Researcher: How does a nanobody grip a surface that mixes greasy side chains, charges and a strand's exposed backbone, when each needs a different kind of partner? That is the problem on the gamma subunit of sarcosine oxidase from an unclassified Mesorhizobium.

The target sequence is: MTDLSHGRTAIRIAGPKAEWVLAKFFAIDFALPAFPIGSGRSTTHHDVFAQIQRTGADQFDIYVFRSFARSFWKALCHASEEVGYEVQ

The starting nanobody is: QVQLQESGGGLVQAGGSLRLSCAASGRTSGIIFMAWFRQTPGKEREFVAAIIWSVGVTLYADSVKGRLTISRGNAKNTVSLQMNVLKPDDTAVYYCAAALRGRPELFSYWGQGTQVTVSS

The two are predicted to dock like this:
Amino acid sequence: MTDLSHGRTAIRIAGPKAEWVLAKFFAIDFALPAFPIGSGRSTTHHDVFAQIQRTGADQFDIYVFRSFARSFWKALCHASEEVGYEVQ
Amino acid sequence: QVQLQESGGGLVQAGGSLRLSCAASGRTSGIIFMAWFRQTPGKEREFVAAIIWSVGVTLYADSVKGRLTISRGNAKNTVSLQMNVLKPDDTAVYYCAAALRGRPELFSYWGQGTQVTVSS
Repeated sequence: MTDLSHGRTAIRIAGPKAEWVLAKFFAIDFALPAFPIGSGRSTTHHDVFAQIQRTGADQFDIYVFRSFARSFWKALCHASEEVGYEVQ
Repeated sequence: QVQLQESGGGLVQAGGSLRLSCAASGRTSGIIFMAWFRQTPGKEREFVAAIIWSVGVTLYADSVKGRLTISRGNAKNTVSLQMNVLKPDDTAVYYCAAALRGRPELFSYWGQGTQVTVSS
């Protein structure tokens, strides 16, 4: 299977704690002064490239290669448990 | 041990709206995500939207952002998918799914699905 369409999957993440969730597995400063609305960053997690754009105060668009999808969901699950544990 | 029941599917004209609902019952305390996926015949199941249960953070596939909204429903352990400005390409069987702590598969529980058909 060739990945001719784009080679990337795009996901929008939103909510008051979106920065907190993203910070659990991407090593960049997501705070608004360091990551203004309309700006983007490229980063990696376990050798998987991601492009992340802030599209609003509590909203980001994340672009990852198709092969990342399973790893991304697994990492997000792990990060979500940590955030949930901390707020309980 | 978790059961998921979808409702709200049906036939709608392009540009119209539907609201899908999914209720989780049984051993629901371990739910991490609730999510919607969709599938058309002959294609792989496609992620649509998810909500991280503990913190309410929502995620959306690019193809549906701005048109579909996932939220917690009125009833306990219920999620809704508000679907606006529907297009024929949104025609699919929509599945509710749950990810639970401690399961080897990420999404281990699935509903039976509800058909959404968007006519032009």

Modeller: Every structure and binding outcome here is computed rather than measured, and numbering is sequential along each chain. At the start, the binder's CDR2 and adjoining framework lie along the target's A10 to A14 strand and reach K17, A18 and V21. CDR1 and CDR3 face the helical surface carrying target W73, L76, C77, S80 and E81.

Researcher: The first trial makes T58F and R101H in the binder. T58 hydrogen-bonds to the backbone of target A14, and R101 rests against target E81. True or false: the variant is predicted to outperform the starting design.

Modeller: False, they are predicted to roughly tie, so the start remains the current lead. F58 keeps the backbone pairing and trades threonine's extra hydrogen bond for packing on A14, while H101 hydrogen-bonds to E81. These exchanges may balance out.

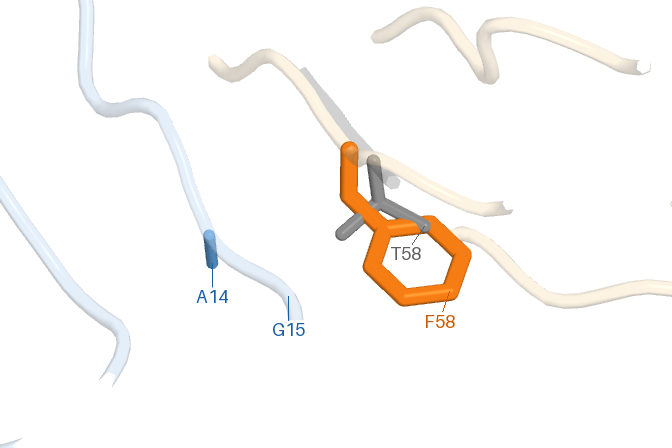
T58F beside target A14 and G15, with the old side chain gray, the new one orange and target residues blue. Dashes in these pictures mark polar contacts in a single prediction; the text follows the consensus of the predictions, so the two can differ.

Researcher: Binder V57 sits against target I13, K17 and A18. What is V57D likely to do to binding?

Modeller: Likely diminish it greatly, and no reliable pose emerges. A carboxylate probably pays too much to shed its water in this largely nonpolar spot, even with a lysine nearby.

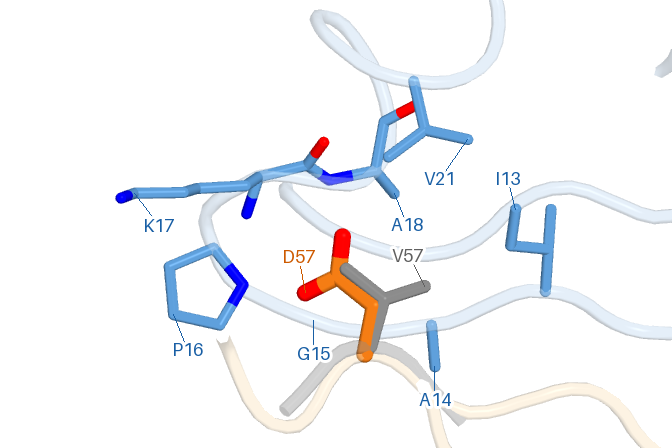
V57D laid onto the earlier design's pose, near target I13, K17, A18 and V21.

Researcher: Label S54K with T58V as a predicted gain, loss or neutral. S54 only grazes target S80, G84 and V87, and T58 has its hydrogen bonds to A14.

Modeller: A predicted gain, making this the current lead. K54 packs against G84, and V58 against A14 with the backbone pairing intact. Valine suits strand geometry, which may help, but the credit can't be divided.

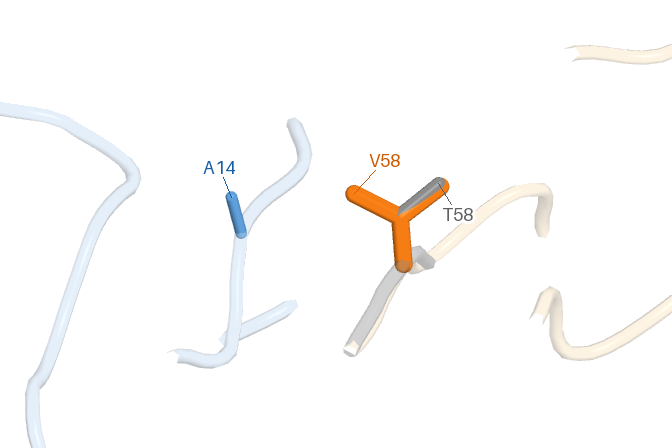
T58V beside target A14.

Researcher: Now F33I with L106P. In CDR1, F33 touches target W73, L76 and C77; in CDR3, L106 touches W73 and C77. True or false: this is expected to beat the current lead.

Modeller: True, it is expected to, and both changes carry forward. I33 meets L76, C77 and S80, and P106 meets W73 and K74. Binder G102 gains a backbone hydrogen bond to target E81, E105 a salt bridge to R70, and F107 contact with W73. The smaller side chains may let CDR3 settle against the helix.

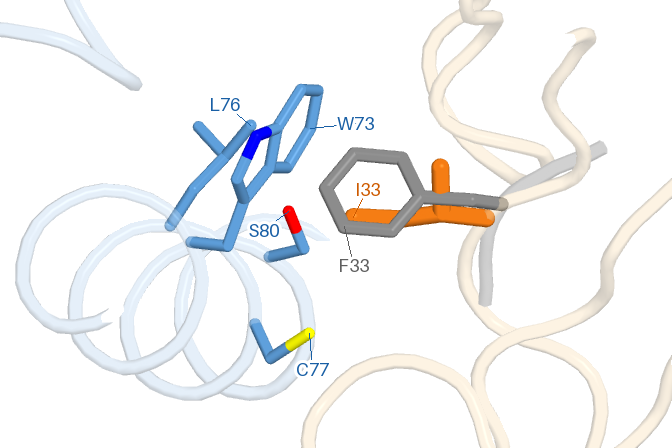
F33I among target W73, L76, C77 and S80.

Researcher: I32 lies against target C77 and E81, and E105 has that bridge to R70. What are I32Y and E105W likely to do?

Modeller: Likely diminish binding. Y32 reaches S80 and E81, but W105 merely brushes K74, and binder A50 and P106 lose target W73. Giving up a charge pair for a ring with little to rest on is a plausible cost, though Y32 may contribute.

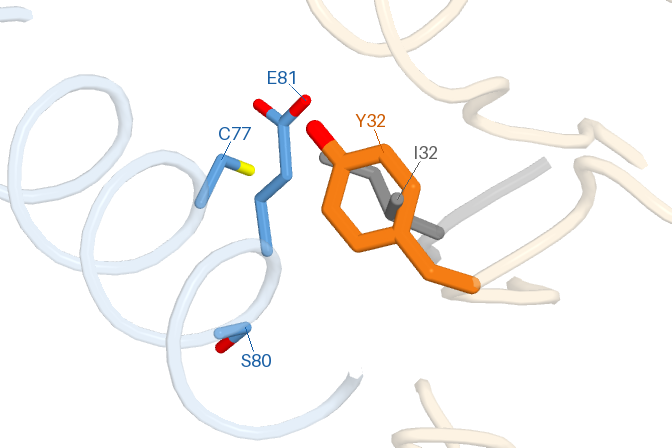
I32Y near target C77, S80 and E81.

Researcher: Gain, loss or neutral for V55T with L59V? V55 touches target K17 and V83, and L59 touches I11, I13, F72 and L76.

Modeller: A predicted loss. T55 keeps the same partners, but V59 reaches only I11 and I13. Valine seems too short to span from strand to helix, although the more polar T55 could also matter.

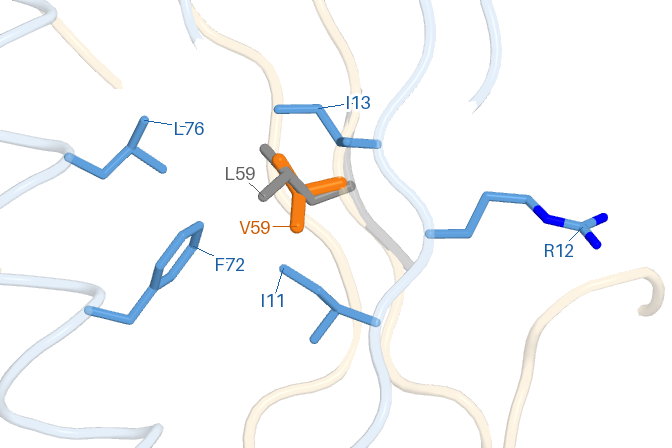
L59V with target I11, I13, F72 and L76.

Researcher: Take I33Y with G56S. I33 contacts target L76, C77 and S80, while G56 skims A14. True or false: the pair improves predicted binding.

Modeller: False, it is predicted to underperform badly. Y33 shifts to W73 and C77, and S56 still only skims A14. Binder R101 gains a salt bridge to E81, but the G102 and E105 polar links disappear. The ring may disturb CDR3's seating, or position 56 may need glycine's flexibility.

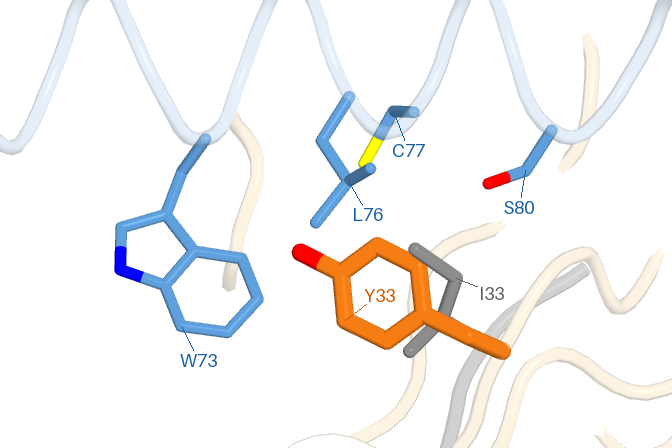
I33Y among target W73, L76, C77 and S80.

Researcher: What are L59W and P106N likely to do? L59 spans target I11, I13, F72 and L76, and P106 rests on W73 and K74.

Modeller: Likely diminish binding sharply. W59 retains I11, I13 and L76, but N106 has no lasting contact. Binder P104 now meets target C77 and H78, and E105 loses R70, which suggests CDR3 shifts. Either tryptophan's bulk or asparagine's polarity could be responsible.

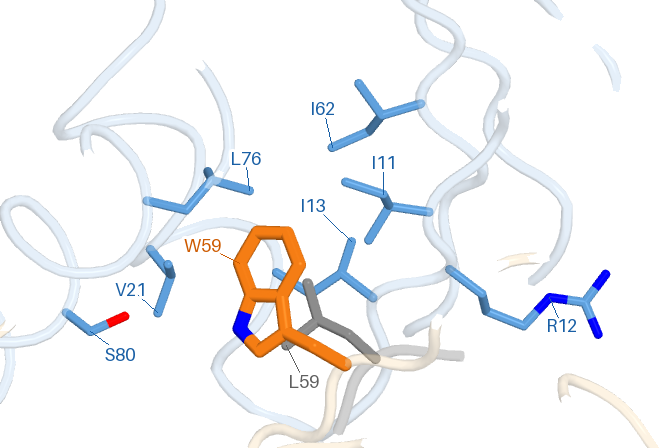
L59W with target I11, I13, V21 and L76.

Researcher: K54 packs against target G84. How would you label K54E?

Modeller: A predicted gain, and it becomes the current lead. E54 also packs against G84, so the contacts don't explain it. The charge reversal may matter, but no new salt bridge appears.

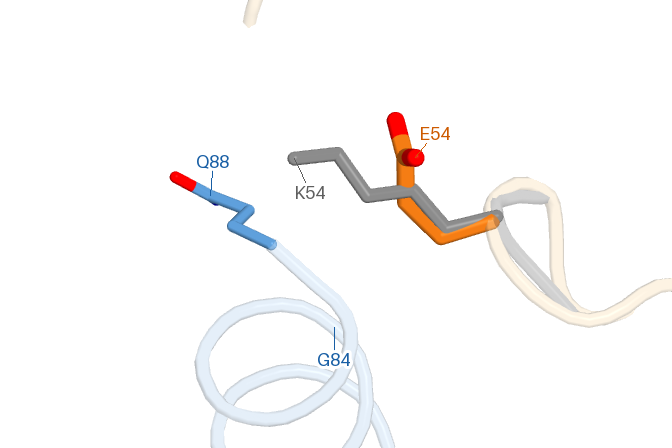
K54E near target G84 and Q88.

Researcher: R103, in CDR3, has no stable contact with the target. True or false: R103S is expected to outperform the current lead.

Modeller: False, the expectation is about a tie, and R103 stays. Serine makes no lasting contact either, so this side chain probably contributes little.

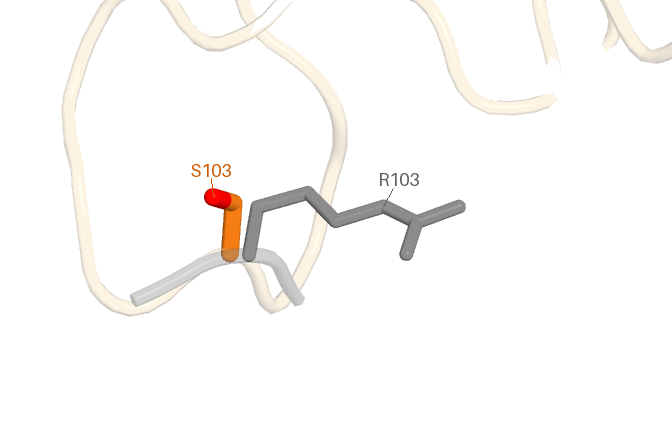
R103S, with no target residue close enough to draw.

Researcher: V55 touches target K17 and V83, and F107 touches W73. What is the likely effect of V55I with F107W?

Modeller: Likely weaker binding. Both larger residues keep the same partners, while binder I52 loses target S80 and E54 loses G84. The added bulk may nudge CDR2 away from the helix.

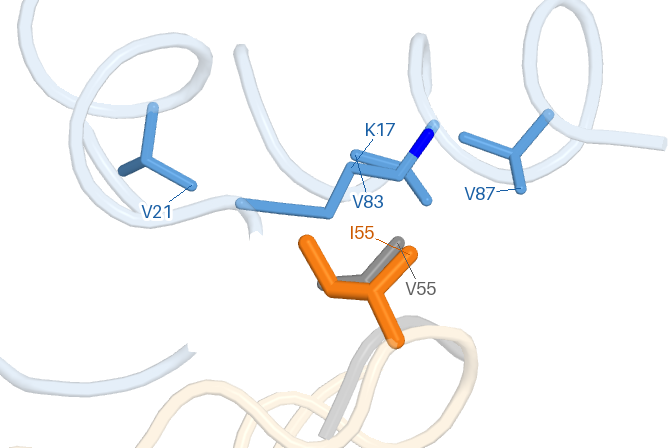
V55I near target K17, V21, V83 and V87.

Researcher: Label I33F with V58I. I33 meets target L76, C77 and S80, and V58 both pairs with and packs against A14.

Modeller: A large predicted loss. F33 contacts W73 and C77, giving up L76 and S80, and I58 keeps the backbone bond without the packing. As with tyrosine, a ring at 33 may fit poorly, but it isn't tested alone.

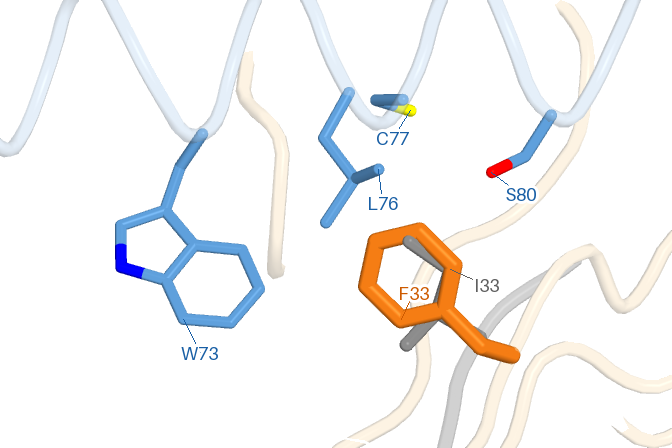
I33F among target W73, L76, C77 and S80.

Researcher: I33P alone replaces that same contact with target L76, C77 and S80. True or false: it is predicted to do better than the current lead.

Modeller: False, it is predicted to do far worse. P33 touches only C77, and binder I52 loses target V21 and S80. Proline probably lacks the reach and may distort the backbone, so simply being smaller than phenylalanine is not enough.

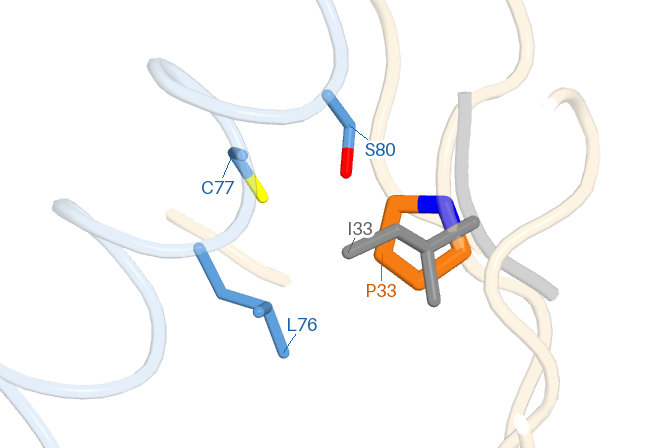
I33P near target L76, C77 and S80.

Researcher: I33F with P106L restores two starting residues. I33 has those same partners, and P106 has target W73 and K74. What is that likely to do?

Modeller: Likely diminish binding a great deal. F33 regains W73 but gives up S80, and L106 touches only W73. Farther off, binder F47 loses target I11, V57 loses A18 and L59 loses F72. This supports I33 and P106 as a pair, perhaps because they help seat the whole binder.

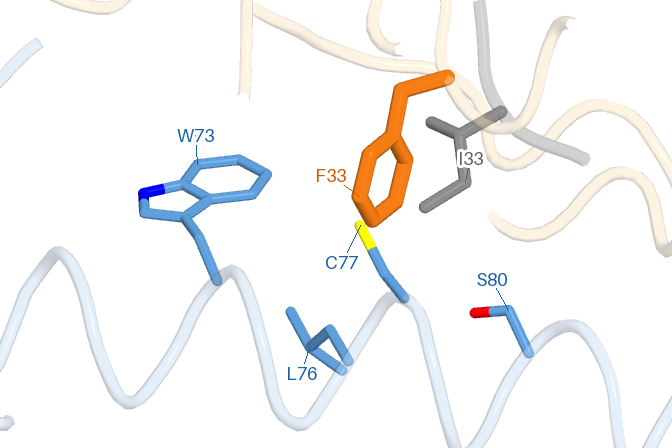
I33F, from the variant with P106L, beside target W73, L76, C77 and S80.

Researcher: E54 rests on target G84, and A99 in CDR3 hardly reaches C77. Gain, loss or neutral for E54S with A99H?

Modeller: A predicted gain, giving a new current lead. H99 packs against C77 and hydrogen-bonds to E81, while S54 only grazes the target. Binder I32 loses target C77, I33 loses L76 and L59 loses F72. Histidine's mix of packing and polar bonding may outweigh that, though neither change is isolated.

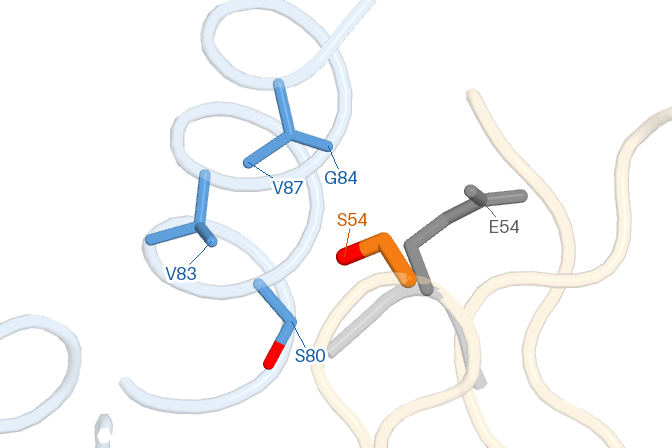
E54S near target S80, V83, G84 and V87.

Researcher: I32 now contacts target S80 and E81, and L59 contacts I11, I13 and L76. True or false: I32G with L59Y is expected to outperform the current lead.

Modeller: False, it is expected to fall far behind, with no trustworthy pose. Glycine removes a packing side chain, and tyrosine may crowd the space between strand and helix. Either could be the cause.

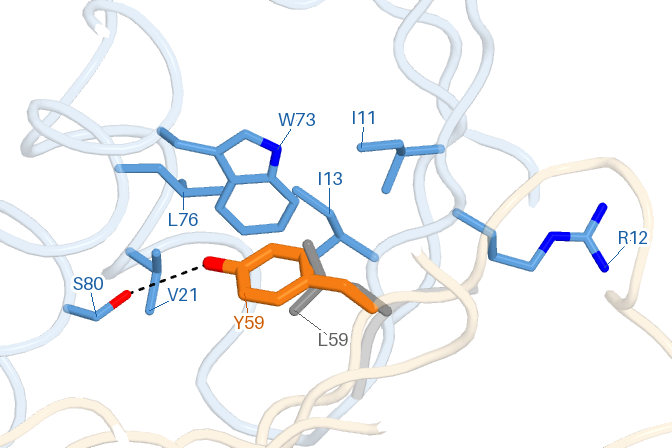
L59Y with target I11, I13, W73 and L76.

Researcher: What are I32L and G102F likely to do? I32 sits on target S80 and E81, and G102's backbone hydrogen-bonds to E81.

Modeller: Likely diminish binding. Those contacts all survive, and binder V57 even gains target V21, so the contacts offer no explanation.

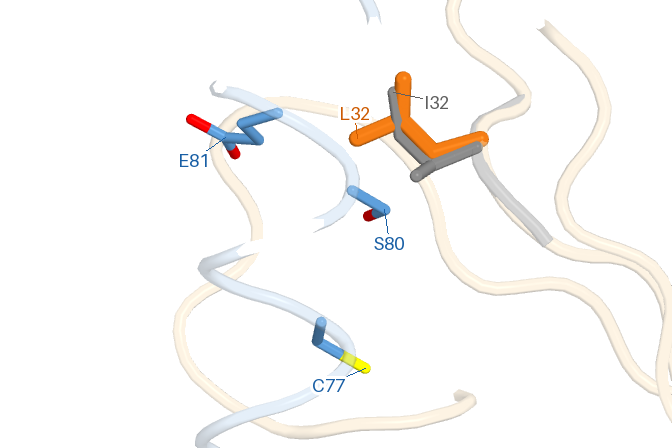
I32L near target C77, S80 and E81.

Researcher: Label V57T with F107Y. V57 lies against target I13, K17 and A18, and F107 against W73.

Modeller: A large predicted loss, and the binder can't be placed reliably. Each change adds a hydroxyl at a nonpolar contact. Together with V57D, this suggests position 57 dislikes polarity, though Y107 may share the blame.

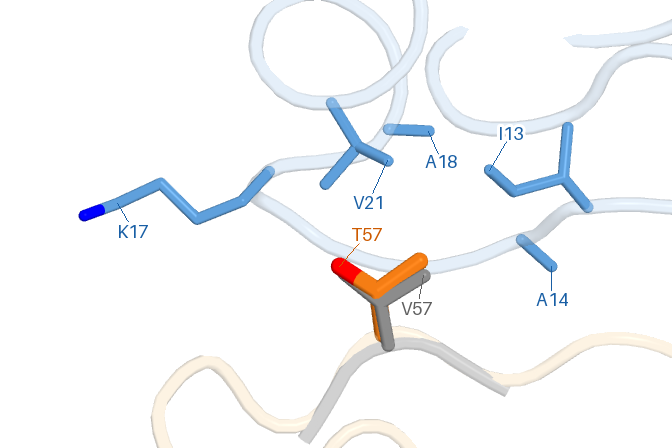
V57T near target I13, K17, A18 and V21.

Researcher: I52 touches target V21 and S80, and V58 pairs with and packs against A14. True or false: I52L with V58P improves predicted binding.

Modeller: False, it is predicted to be far weaker. L52 keeps only V21, and P58 loses the backbone bond, barely meeting the strand. Proline has no amide hydrogen to donate, which probably breaks the pairing. Binder V55, V57 and L59 also lose target V83, A18 and L76, respectively.

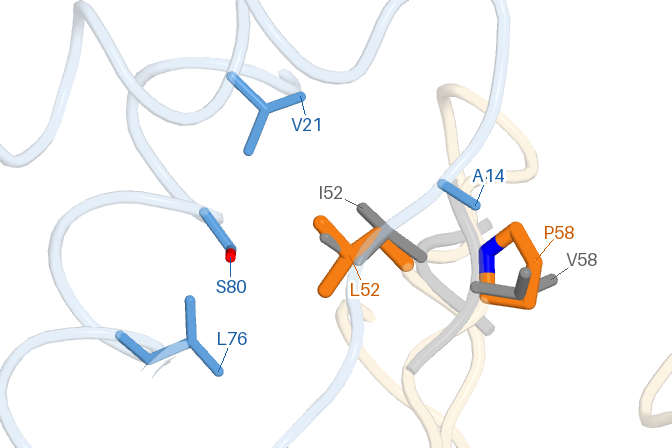
V58P and I52L with target A14, V21, L76 and S80.

Researcher: Which design comes out best overall?

Modeller: The one from the E54S and A99H trial. It has a confident modelled interface and is predicted to bind far better than the start. Its net changes are F33I, T58V, A99H and L106P, with position 54 back at serine.

Its sequence is: QVQLQESGGGLVQAGGSLRLSCAASGRTSGIIIMAWFRQTPGKEREFVAAIIWSVGVVLYADSVKGRLTISRGNAKNTVSLQMNVLKPDDTAVYYCAAHLRGRPEPFSYWGQGTQVTVSS

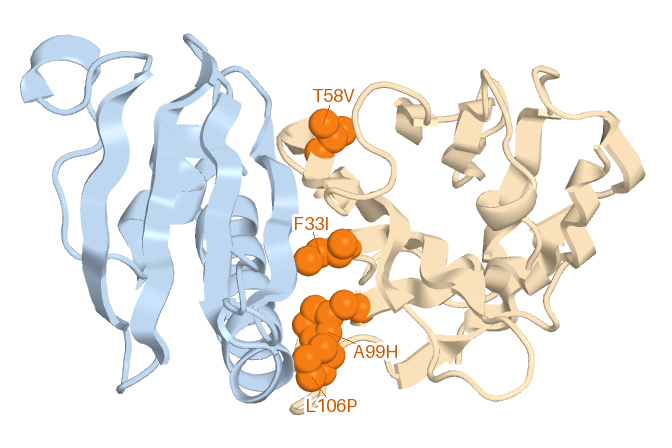
The whole final complex, with the target pale blue, the binder pale orange and side chains that differ from the start as orange spheres.

Researcher: So what does this target want from a binder?

Modeller: The predictions favor an intact backbone pairing, from binder V58, Y60 and D62 to target A14, R12 and A10. Beside it they favor modest aliphatic side chains: I52, V55, V57 against target I13 and A18, and L59 reaching from strand to helix.

On the helical face, they favor binder I32 and I33 around target S80, with P106 and F107 against W73. Polar partners complete the fit: H99 and the G102 backbone for target E81, and E105 for R70 and K74. The side chain at binder 103 appears to matter little.

They disfavor aspartate at 57 and proline at 33 most directly. Evidence from paired changes also argues against rings at 33, threonine at 57, proline at 58, and anything shorter or bulkier than leucine at 59.